# An antibody against an MPN domain, mutation by mutation

The surface that this antibody covered lay on an MPN domain-containing protein from Sphingomonadales. It combined a helical face, offering aromatic, aliphatic and polar side chains, with neighboring strands where hydrophobic residues sat beside arginines.

Target sequence: MRLAIPAGVPTPSTAGTQSGQRNHMHLNAMLLYLREQIFAHGGGNEHLHAIFLDADRGFLADRRIVSGNGTALALRMRALFTMALQIGSRSLIVAHNHPSGDCRPSVHDIAATRRMAAIAAALDIELLDHIIITPDRAYSMRAGGDL

Starting antibody Fv: VH: EVQLVQSGAEVKKPGASVKVSCKASGYDILQSIMYWVRQAPGQGLEWIGEIIIVFNYRNFNEKFKSRATLTVDTSTSTAYLELSSLRSEDTAVYYCARLSGFSYWGQGTLVTVSS VL: DIQMTQSPSSLSASVGDRVTITCKASQNIDDDLAWFQQKPGKAPKGLIYSASNLQSGVPSRFSGSGSGTDFTLTISSLQPEDFATYYCQQNTLLSSTFGQGTKVEIK

Folding the sequences together gives this model.
């Protein structure tokens, strides 16, 4: 299961870009970057990684949102949005891994994604996508219709 | 295996520029952050800046922001640091590094700035 | 910027000693802390990433602990090859900073 076609999935903006296939190649490069960040800490625990963007989708920062096994959803949401407000973020892309290696979203993943989007919108922040990543695959909540 | 191989030592006069190269192998340079760090003789490690090529993003220590340029040639998997308006206090060993998770460092490039 | 303060600046120890080096961040960095070893004339070498994870090929006598603002590198039984300078490094939001270093010398 690979990430769906990027034409409907927003990605961070770049400056001085080349023509043609840039958007597709840029999304794949974003996935490679996210895999590097998430799996640098091992795949045995669930890690949440966030890319914080400005109003023009310019990159502001990225960060691993600290979560361990059993970390409550509310604690991760609080950490994520505390950071977003501190940075002045206007849009977010988030990603997490499944230790099982299966990138299919659970019912809980979908519910959490939708709650995250609702909280973001209330803070005038757009959740652009939530991506489930494994070492060789990815699932986009937006492309899959779950966001 | 990840390797970072840097260009050789340089001797420069004050006011000149230097361009240090860092060739990456064993991974895709697009998927990682490249850090640049220097170390003056007898001193600690000093962060110069970083580049995230996939985001066209560069971030610099304020001390170097007006004089440092970071680029990547993806076709040769080579990162570059250029430092202009050199002064004698810029004499240092310059390192490229990948510091996410497992760390990998280049061997260092000695830049000597003297009259 | 996040300031990283190492203690001590230097220490003298004998082979076989337990050595403890601390690193304090000026604000919360969660576990985004790495430890490096540097010998004279050599590039730094990674020891610990994400506060407590041993890099491949690093001897098990090295360990890291801590989260938030207070971090510790421990060498359980110092060996002759461990006499070096040790650096902590944080790499969070908007900057990357190193501690000033801790030189471990033979007693």
């Amino acid at each position: 299961m690979r990430l769906a076609i990027p034409a409907g999935v927003p990605t961070p903006s770049t400056a001085g870009t080349q023509s043609g296939q840039r958007n597709h190649m840029h999304l794949n490069a974003m996935l490679l970057y996210l895999r590097e960040q998430i799996f640098a800490h091992g795949g045995g625990n669930e890690h949440l990684h966030a890319i914080f963007l400005d109003a023009d989708r310019g990159f502001l920062a990225d960060r691993r949102i600290v979560s361990g096994n059993g970390t409550a959803l509310a604690l991760r949401m609080r950490a994520l949005f505390t950071m977003a407000l501190q940075i002045g973020s206007r849009s977010l892309i988030v990603a997490h891994n499944h230790p099982s290696g299966d990138c299919r979203p659970s019912v809980h993943d979908i519910a959490a994604t939708r709650r995250m989007a609702a909280i973001a919108a209330a803070l005038d922040i757009e959740l652009l996508d939530h991506i489930i990543i494994t070492p060789d695959r990815a699932y986009s909540m937006r492309a899959g219709g779950d966001l | 295996e990840v390797q970072l191989v840097q260009s050789g030592a340089e001797v420069k006069k004050p006011g000149a520029s230097v361009k240090v190269s860092c060739k990456a192998s064993g991974y895709d340079i697009l998927q990682s952050i490249m850090y640049w760090v220097r170390q003056a003789p007898g001193q600690g490690l000093e962060w110069i800046g970083e580049i995230i090529i996939v985001f066209n993003y560069r971030n610099f220590n304020e001390k170097f922001k007006s004089r440092a340029t970071l680029t990547v040639d993806t076709s040769t998997s080579t990162a570059y640091l250029e430092l202009s308006s050199l002064r004698s206090e810029d004499t240092a060993v310059y390192y490229c590094a990948r510091l996410s998770g497992f760390s990998y460092w280049g061997q260092g490039t000695l830049v000597t700035v003297s009259s | 910027d996040i300031q990283m303060t190492q203690s001590p600046s230097s220490l003298s120890a004998s082979v076989g000693d337990r050595v403890t080096i601390t690193c304090k961040a000026s604000q919360n960095i969660d576990d985004d802390l790495a430890w490096f070893q540097q010998k004279p004339g050599k590039a730094p070498k990674g020891l610990i990433y994400s506060a407590s994870n041993l890099q491949s090929g690093v001897p098990s006598r090295f360990s890291g602990s801590g989260s938030g603002t207070d971090f510790t590198l421990t060498i359980s039984s110092l060996q002759p090859e461990d006499f070096a300078t040790y650096y902590c490094q944080q790499n969070t939001l908007l900057s990357s900073t190193f501690g000033q270093g801790t030189k471990v010398e033979i007693k």

Residues were numbered sequentially along each chain, with no antibody numbering scheme. All structures were modeled, so every effect on binding was a prediction rather than a measurement.

In the starting model, heavy CDR-H2 lay against target Y33 and F59, and heavy R98 formed a salt bridge with target E36. Light D30, D31 and D32 paired with target R63 and R64. Each trial was built on, and compared with, the best design so far, called the baseline.

## Trial 1: heavy I52D/Y57V

Heavy I52D/Y57V was predicted to destabilize the complex severely. In CDR-H2, I52 had rested against target Y33 and F59, and Y57 against F59. The variant could not be placed reliably, so its contacts were unknown. Burying a carboxylate against aromatic rings is costly, and valine has less reach than tyrosine, so either mutation could have been responsible.

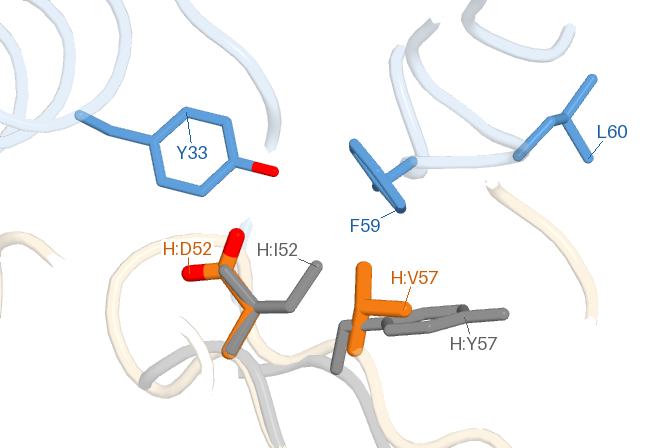
Heavy I52D/Y57V laid onto the earlier pose near target Y33, F59 and L60, with old side chains gray, new ones orange and target residues blue. These views use one predicted model apiece and draw its polar contacts as dashes; some don't hold up in repeat predictions, and the text doesn't count them.

## Trial 2: light S50R/L93V

The pair light S50R/L93V underperformed in silico. S50 in CDR-L2 had hydrogen-bonded to target H41, while L93 in CDR-L3 had touched target R63 and I87. No dependable pose emerged. Arginine may have been too large or too positive for this basic neighborhood, and valine too short, but their effects were not separated.

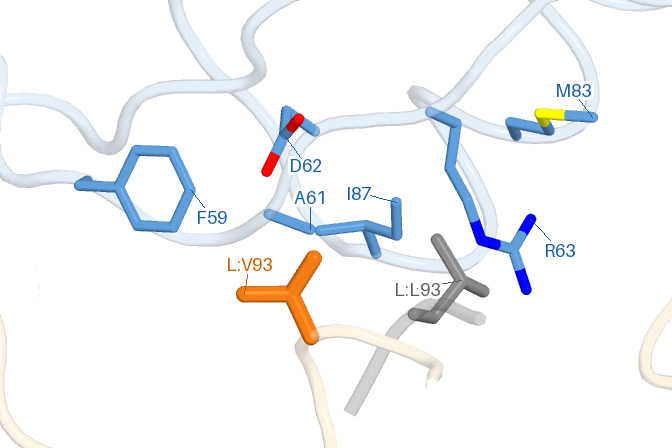
Light L93V with target F59, A61, D62, R63, M83 and I87.

## Trial 3: heavy S100I

Heavy S100I was expected to reduce affinity. This CDR-H3 serine had only grazed target E36, Q37 and A40, and the variant's placement was uncertain. A larger, nonpolar side chain probably fitted poorly beside a carboxylate and an amide, which favor hydrogen-bonding neighbors.

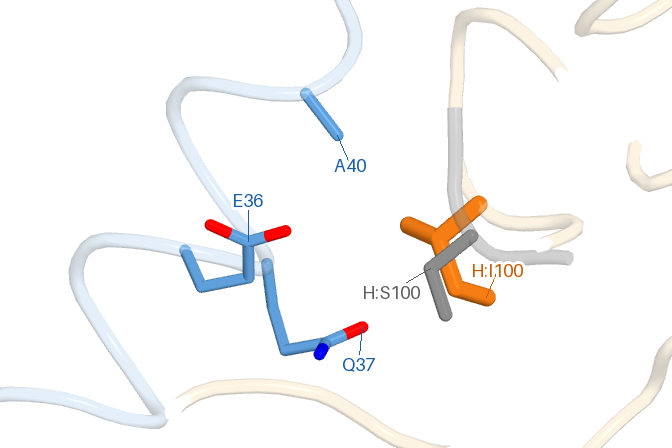
Heavy S100I beside target E36, Q37 and A40.

## Trial 4: heavy Q31K

With heavy Q31K, the design underperformed badly in silico. The CDR-H1 glutamine had leaned on target L32, and the lysine variant gave no trustworthy pose. The target helix carried R35 as well as E36 nearby, so repulsion from the arginine was one possible explanation.

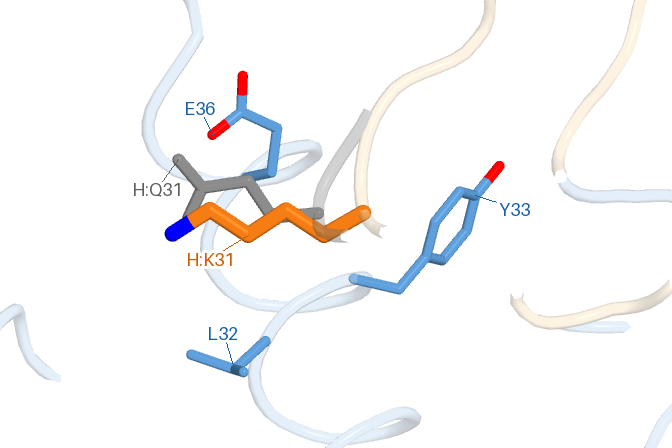
Heavy Q31K near target L32, Y33 and E36.

## Trial 5: light L93F

Light L93F left predicted affinity essentially unchanged. Leucine had contacted target R63 and I87, whereas phenylalanine merely brushed R63, and heavy V54 also lost contact with target Y33. The position seemed to tolerate a ring without profiting from it, and the starting design remained the baseline.

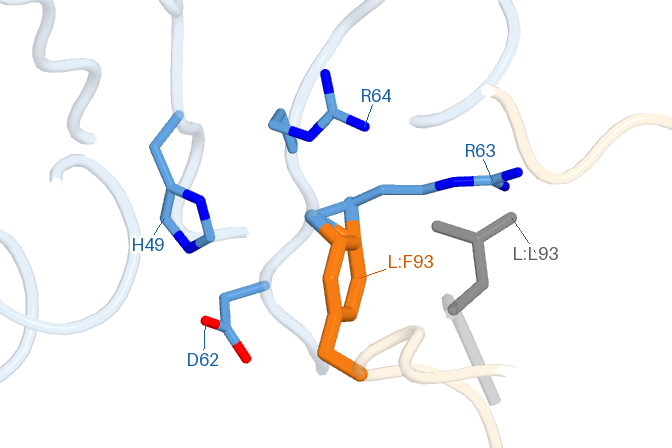
Light L93F with target H49, D62, R63 and R64, the old binder laid onto the new pose.

## Trial 6: heavy F55Y/S100L

A large drop in affinity was expected for heavy F55Y/S100L, which had no reliable pose. F55 in CDR-H2 had nestled among target P12, Y33, I51 and F59, where an added hydroxyl might have lacked room or a partner. Leucine at heavy 100 also repeated the hydrophobic bulk of trial 3, so the tyrosine could not be blamed alone.

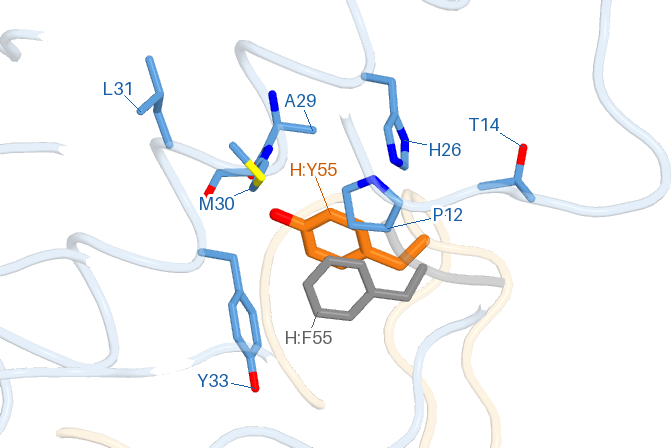
Heavy F55Y laid onto the earlier pose, with target P12, T14, H26, A29, M30, L31 and Y33.

## Trial 7: heavy Q31E/Y57F

Heavy Q31E/Y57F was predicted to stabilize the complex and became the baseline. E31 kept the contact with target L32 and added a salt bridge to target R35. F57 stayed against target F59, which suggested that the hydroxyl was dispensable. Elsewhere, light D30 lost its bridge to target R63. A preference for negative charge at heavy 31 would also fit the lysine result, although the credit here belonged to the pair.

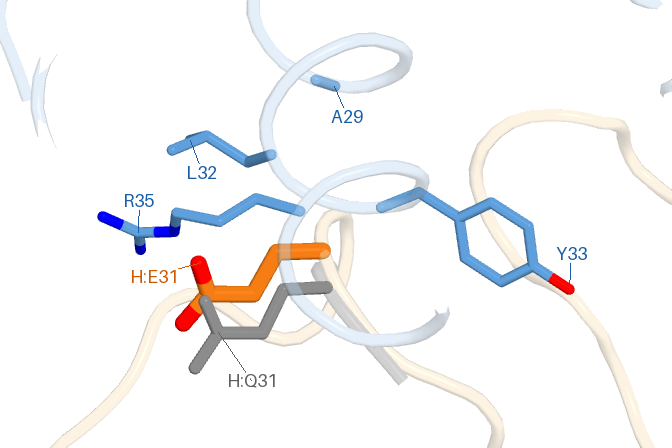
Heavy Q31E with target A29, L32, Y33 and R35.

## Trial 8: light Y49E

Light Y49E was expected to reduce affinity. This framework tyrosine had lain against target A40, whereas glutamate barely reached A40 and H41. Light D30 regained its bridge to target R63, but heavy E31 lost its own to target R35. A charged group was probably a poor neighbor for the alanine's methyl.

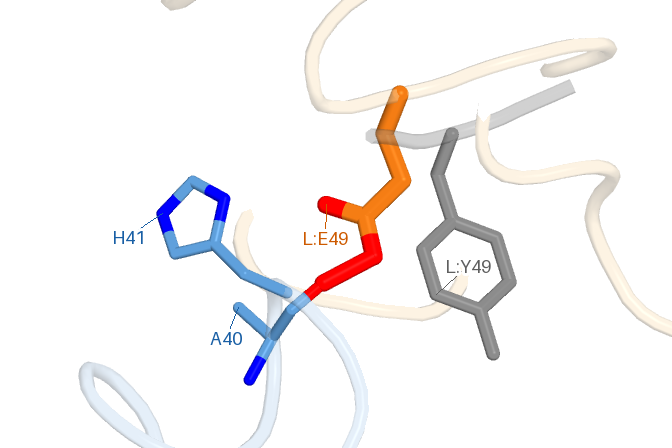
Light Y49E beside target A40 and H41.

## Trial 9: light D30Y

In silico, light D30Y underperformed the baseline. The CDR-L1 aspartate had touched target V66, and the tyrosine settled against target R63 and M83 instead. Salt bridges disappeared between light D32 and target R64, and between heavy E31 and target R35. The new packing apparently did not repay the removal of an acid facing the target's arginines.

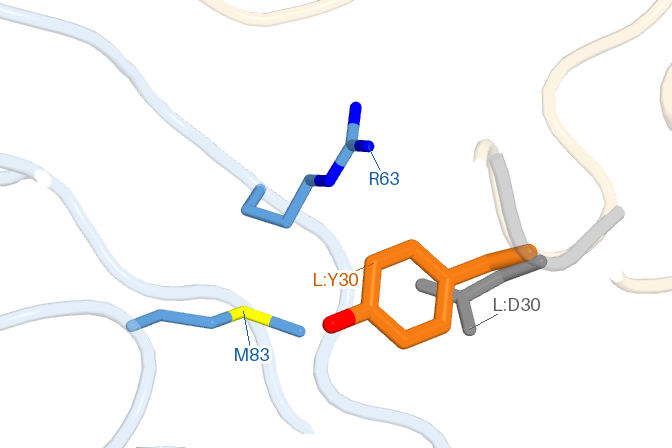
Light D30Y with target R63 and M83, the old binder laid onto the new pose.

## Trial 10: light T92Y

Light T92Y was expected to enhance affinity, and it was carried forward. The CDR-L3 threonine had made no lasting contact, but tyrosine reached target R63; aromatic rings often lie favorably against arginine. Light D30 and D32 both formed bridges to R63, D32 leaving R64, and heavy S100 gained a hydrogen bond to target E36.

Meanwhile heavy F55 lost a contact with target M30, and heavy E31 its bridge to target R35, so that bridge was evidently not essential. Unlike trial 9, this mutation put a ring on R63 while keeping the surrounding acids, which may explain the difference.

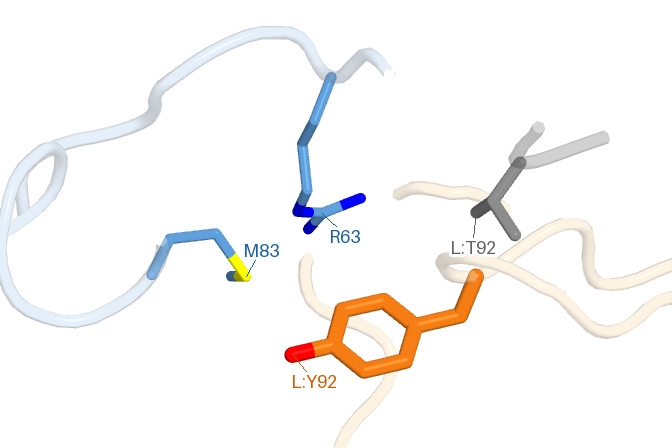
Light T92Y with target R63 and M83.

## Trial 11: light Y92D/L94I

Light Y92D/L94I was predicted to destabilize the complex greatly, and no credible pose was found. The mutations removed the ring from target R63 and reshaped a CDR-L3 residue that only skimmed target L60 and A61. Aspartate may have been too short to replace the ring, despite its complementary charge, though the isoleucine could also have disturbed the loop.

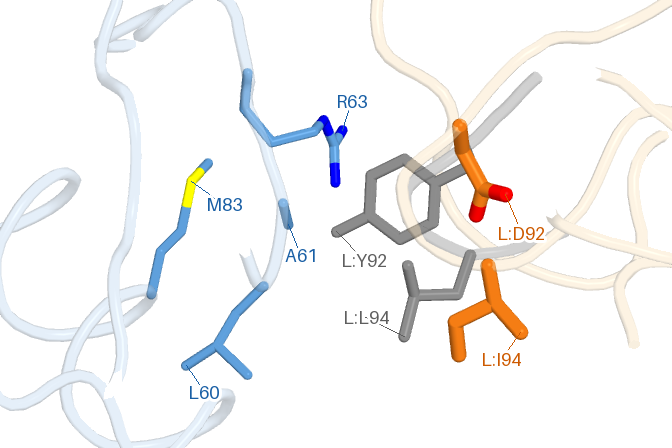
Light Y92D/L94I with target L60, A61, R63 and M83.

## Trial 12: heavy F55E and light L94R

Together, heavy F55E and light L94R underperformed by a wide margin in silico, leaving the binding mode unresolved. F55 had sat among target Y33, I51 and F59, while L94 had lightly touched target L60 and A61. Both mutations brought charge to nonpolar surfaces, and either could have been costly.

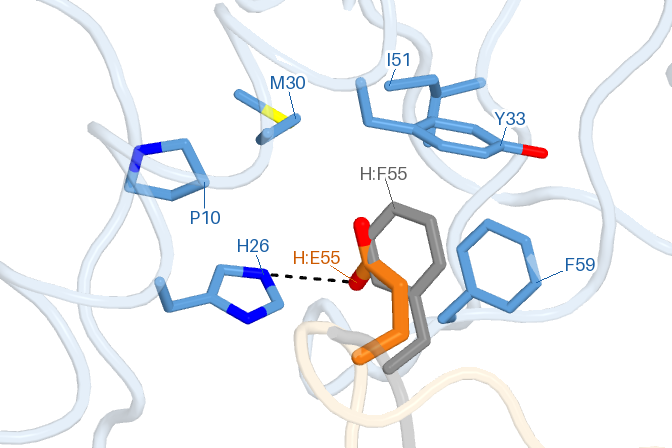
Heavy F55E with target P10, H26, M30, Y33, I51 and F59.

## Trial 13: heavy D28N and light Y49I

Heavy D28N with light Y49I outperformed the baseline in silico and replaced it. In CDR-H1, N28 grazed target L32 just as the aspartate had. Light Y49 had by then been lying against target A40 and H41 and hydrogen-bonding to the A40 backbone, whereas isoleucine only brushed them. Heavy V54 gained a backbone hydrogen bond to target H26.

These contacts did not readily explain the gain, and neither mutation was tested alone. Still, the comparison with trial 8 suggested that light 49 accepted a nonpolar replacement more easily than an acidic one.

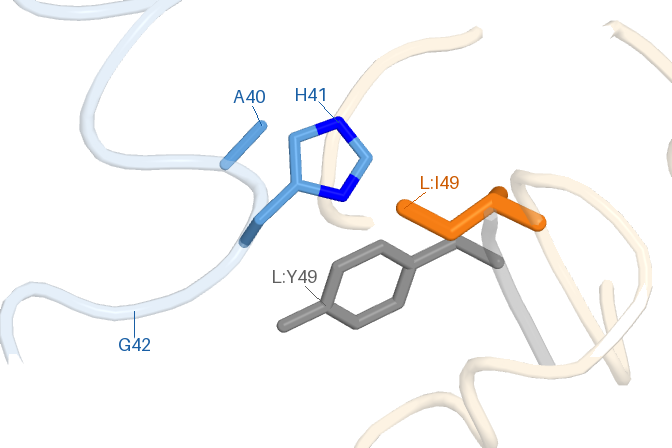
Light Y49I beside target A40, H41 and G42.

## Trial 14: heavy S32A

Heavy S32A made no appreciable difference in silico and was not kept. Both serine and alanine at this CDR-H1 position made only glancing contact with target Y33, so the hydroxyl seemed to contribute little. The backbone hydrogen bond from heavy V54 to target H26 vanished at no evident cost.

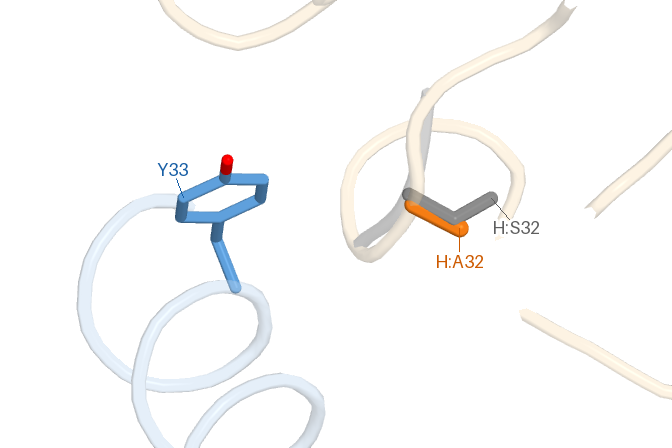
Heavy S32A next to target Y33.

## Trial 15: heavy I52F

For heavy I52F, the prediction was a less stable complex. Phenylalanine touched target Y33 and F59, as isoleucine had, but other contacts shifted. Heavy L30 left target A29, heavy V54 lost its bond to target H26, and heavy E31 moved away from the like charge of target E36. Light S50 gained contact with target H41, and light N53 a hydrogen bond to the target A40 backbone. The larger ring may have nudged the antibody into a poorer overall fit.

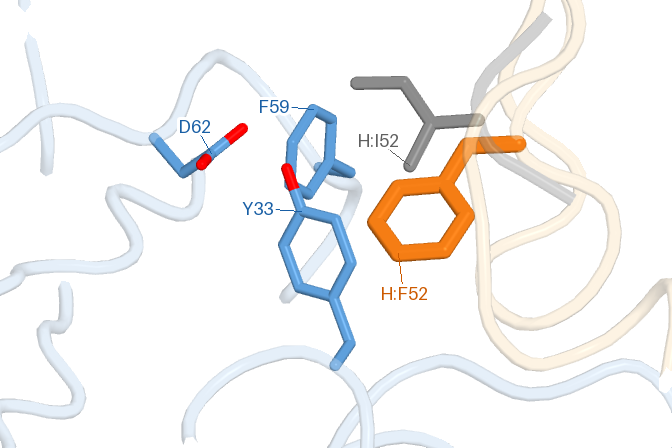
Heavy I52F with target Y33, F59 and D62.

## Trial 16: heavy I52M/V54M

Heavy I52M/V54M was expected to reduce affinity sharply, and the variant could not be positioned with confidence. I52 had contacted target Y33 and F59, while V54 had fitted against target A29, M30 and Y33, its backbone bonded to H26. Methionine is hydrophobic too, but longer and more flexible, so this patch probably depended on compact, branched shapes at one or both positions.

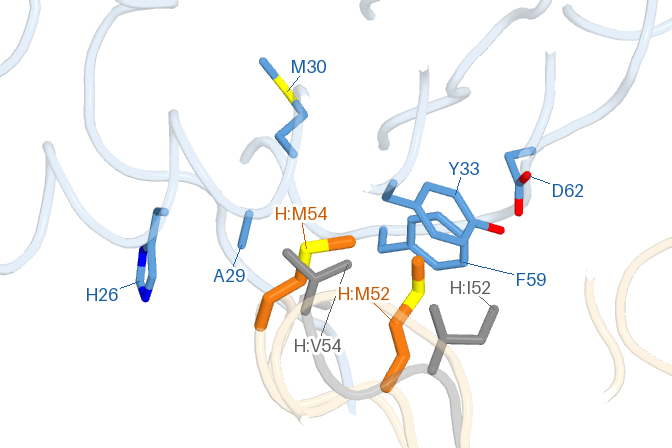
Heavy I52M/V54M with target H26, A29, M30, Y33, F59 and D62.

## Trial 17: heavy I33P

Heavy I33P was predicted to stabilize the complex and was retained. Proline preserved the contact with target Y33, while heavy E31 gained packing against target E36 and a backbone hydrogen bond to target Q37. Heavy L30 lost contact with target A29, and the hydrogen bonds from heavy V54 to target H26 and from heavy S100 to target E36 disappeared. Proline restricts the backbone and sits well against aromatic rings, so it may have held CDR-H1 in a favorable shape.

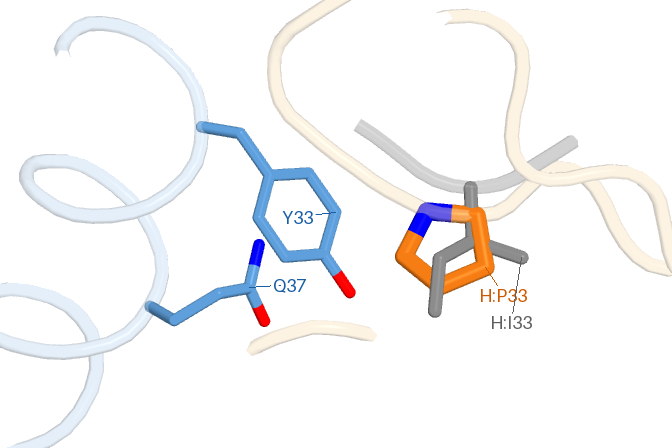
Heavy I33P with target Y33 and Q37.

## What this target wanted from a binder

The best design carried heavy D28N/Q31E/I33P/Y57F and light Y49I/T92Y. It far outperformed the starting antibody in silico, and its interface was modeled with confidence.

Final sequence: VH: EVQLVQSGAEVKKPGASVKVSCKASGYNILESPMYWVRQAPGQGLEWIGEIIIVFNFRNFNEKFKSRATLTVDTSTSTAYLELSSLRSEDTAVYYCARLSGFSYWGQGTLVTVSS VL: DIQMTQSPSSLSASVGDRVTITCKASQNIDDDLAWFQQKPGKAPKGLIISASNLQSGVPSRFSGSGSGTDFTLTISSLQPEDFATYYCQQNYLLSSTFGQGTKVEIK

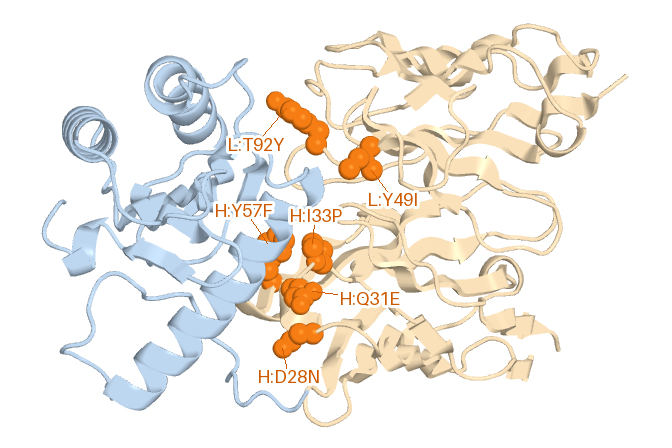
The whole final complex, with the target pale blue, the binder pale orange and side chains that differ from the start as orange spheres.

The predictions favored a closely fitted hydrophobic cover for target A29, Y33, I51 and F59: proline at heavy 33, compact branched residues at heavy 52 and 54, and phenylalanines at heavy 55 and 57. Every variant that altered heavy 52, 54 or 55 fared worse, though most carried a second mutation.

Along the target helix, the favored arrangement paired heavy R98 with target E36 and kept a small, polar serine at heavy 100, finally hydrogen-bonded to target Q37. Heavy E31 ended against target L32 and uncomfortably near the charge of E36, without its earlier bridge to R35, so its advantage could not be tied to that bridge.

At target R63 and R64, the models favored the light D30, D31 and D32 acids together with a tyrosine at light 92. Light S50 hydrogen-bonded to R64, and light L93 covered target M83 and I87.

The predictions argued against charge or altered shape in the hydrophobic core, lysine at heavy 31, hydrophobic bulk at heavy 100, glutamate at light 49, and trading the acid at light 30 for a ring.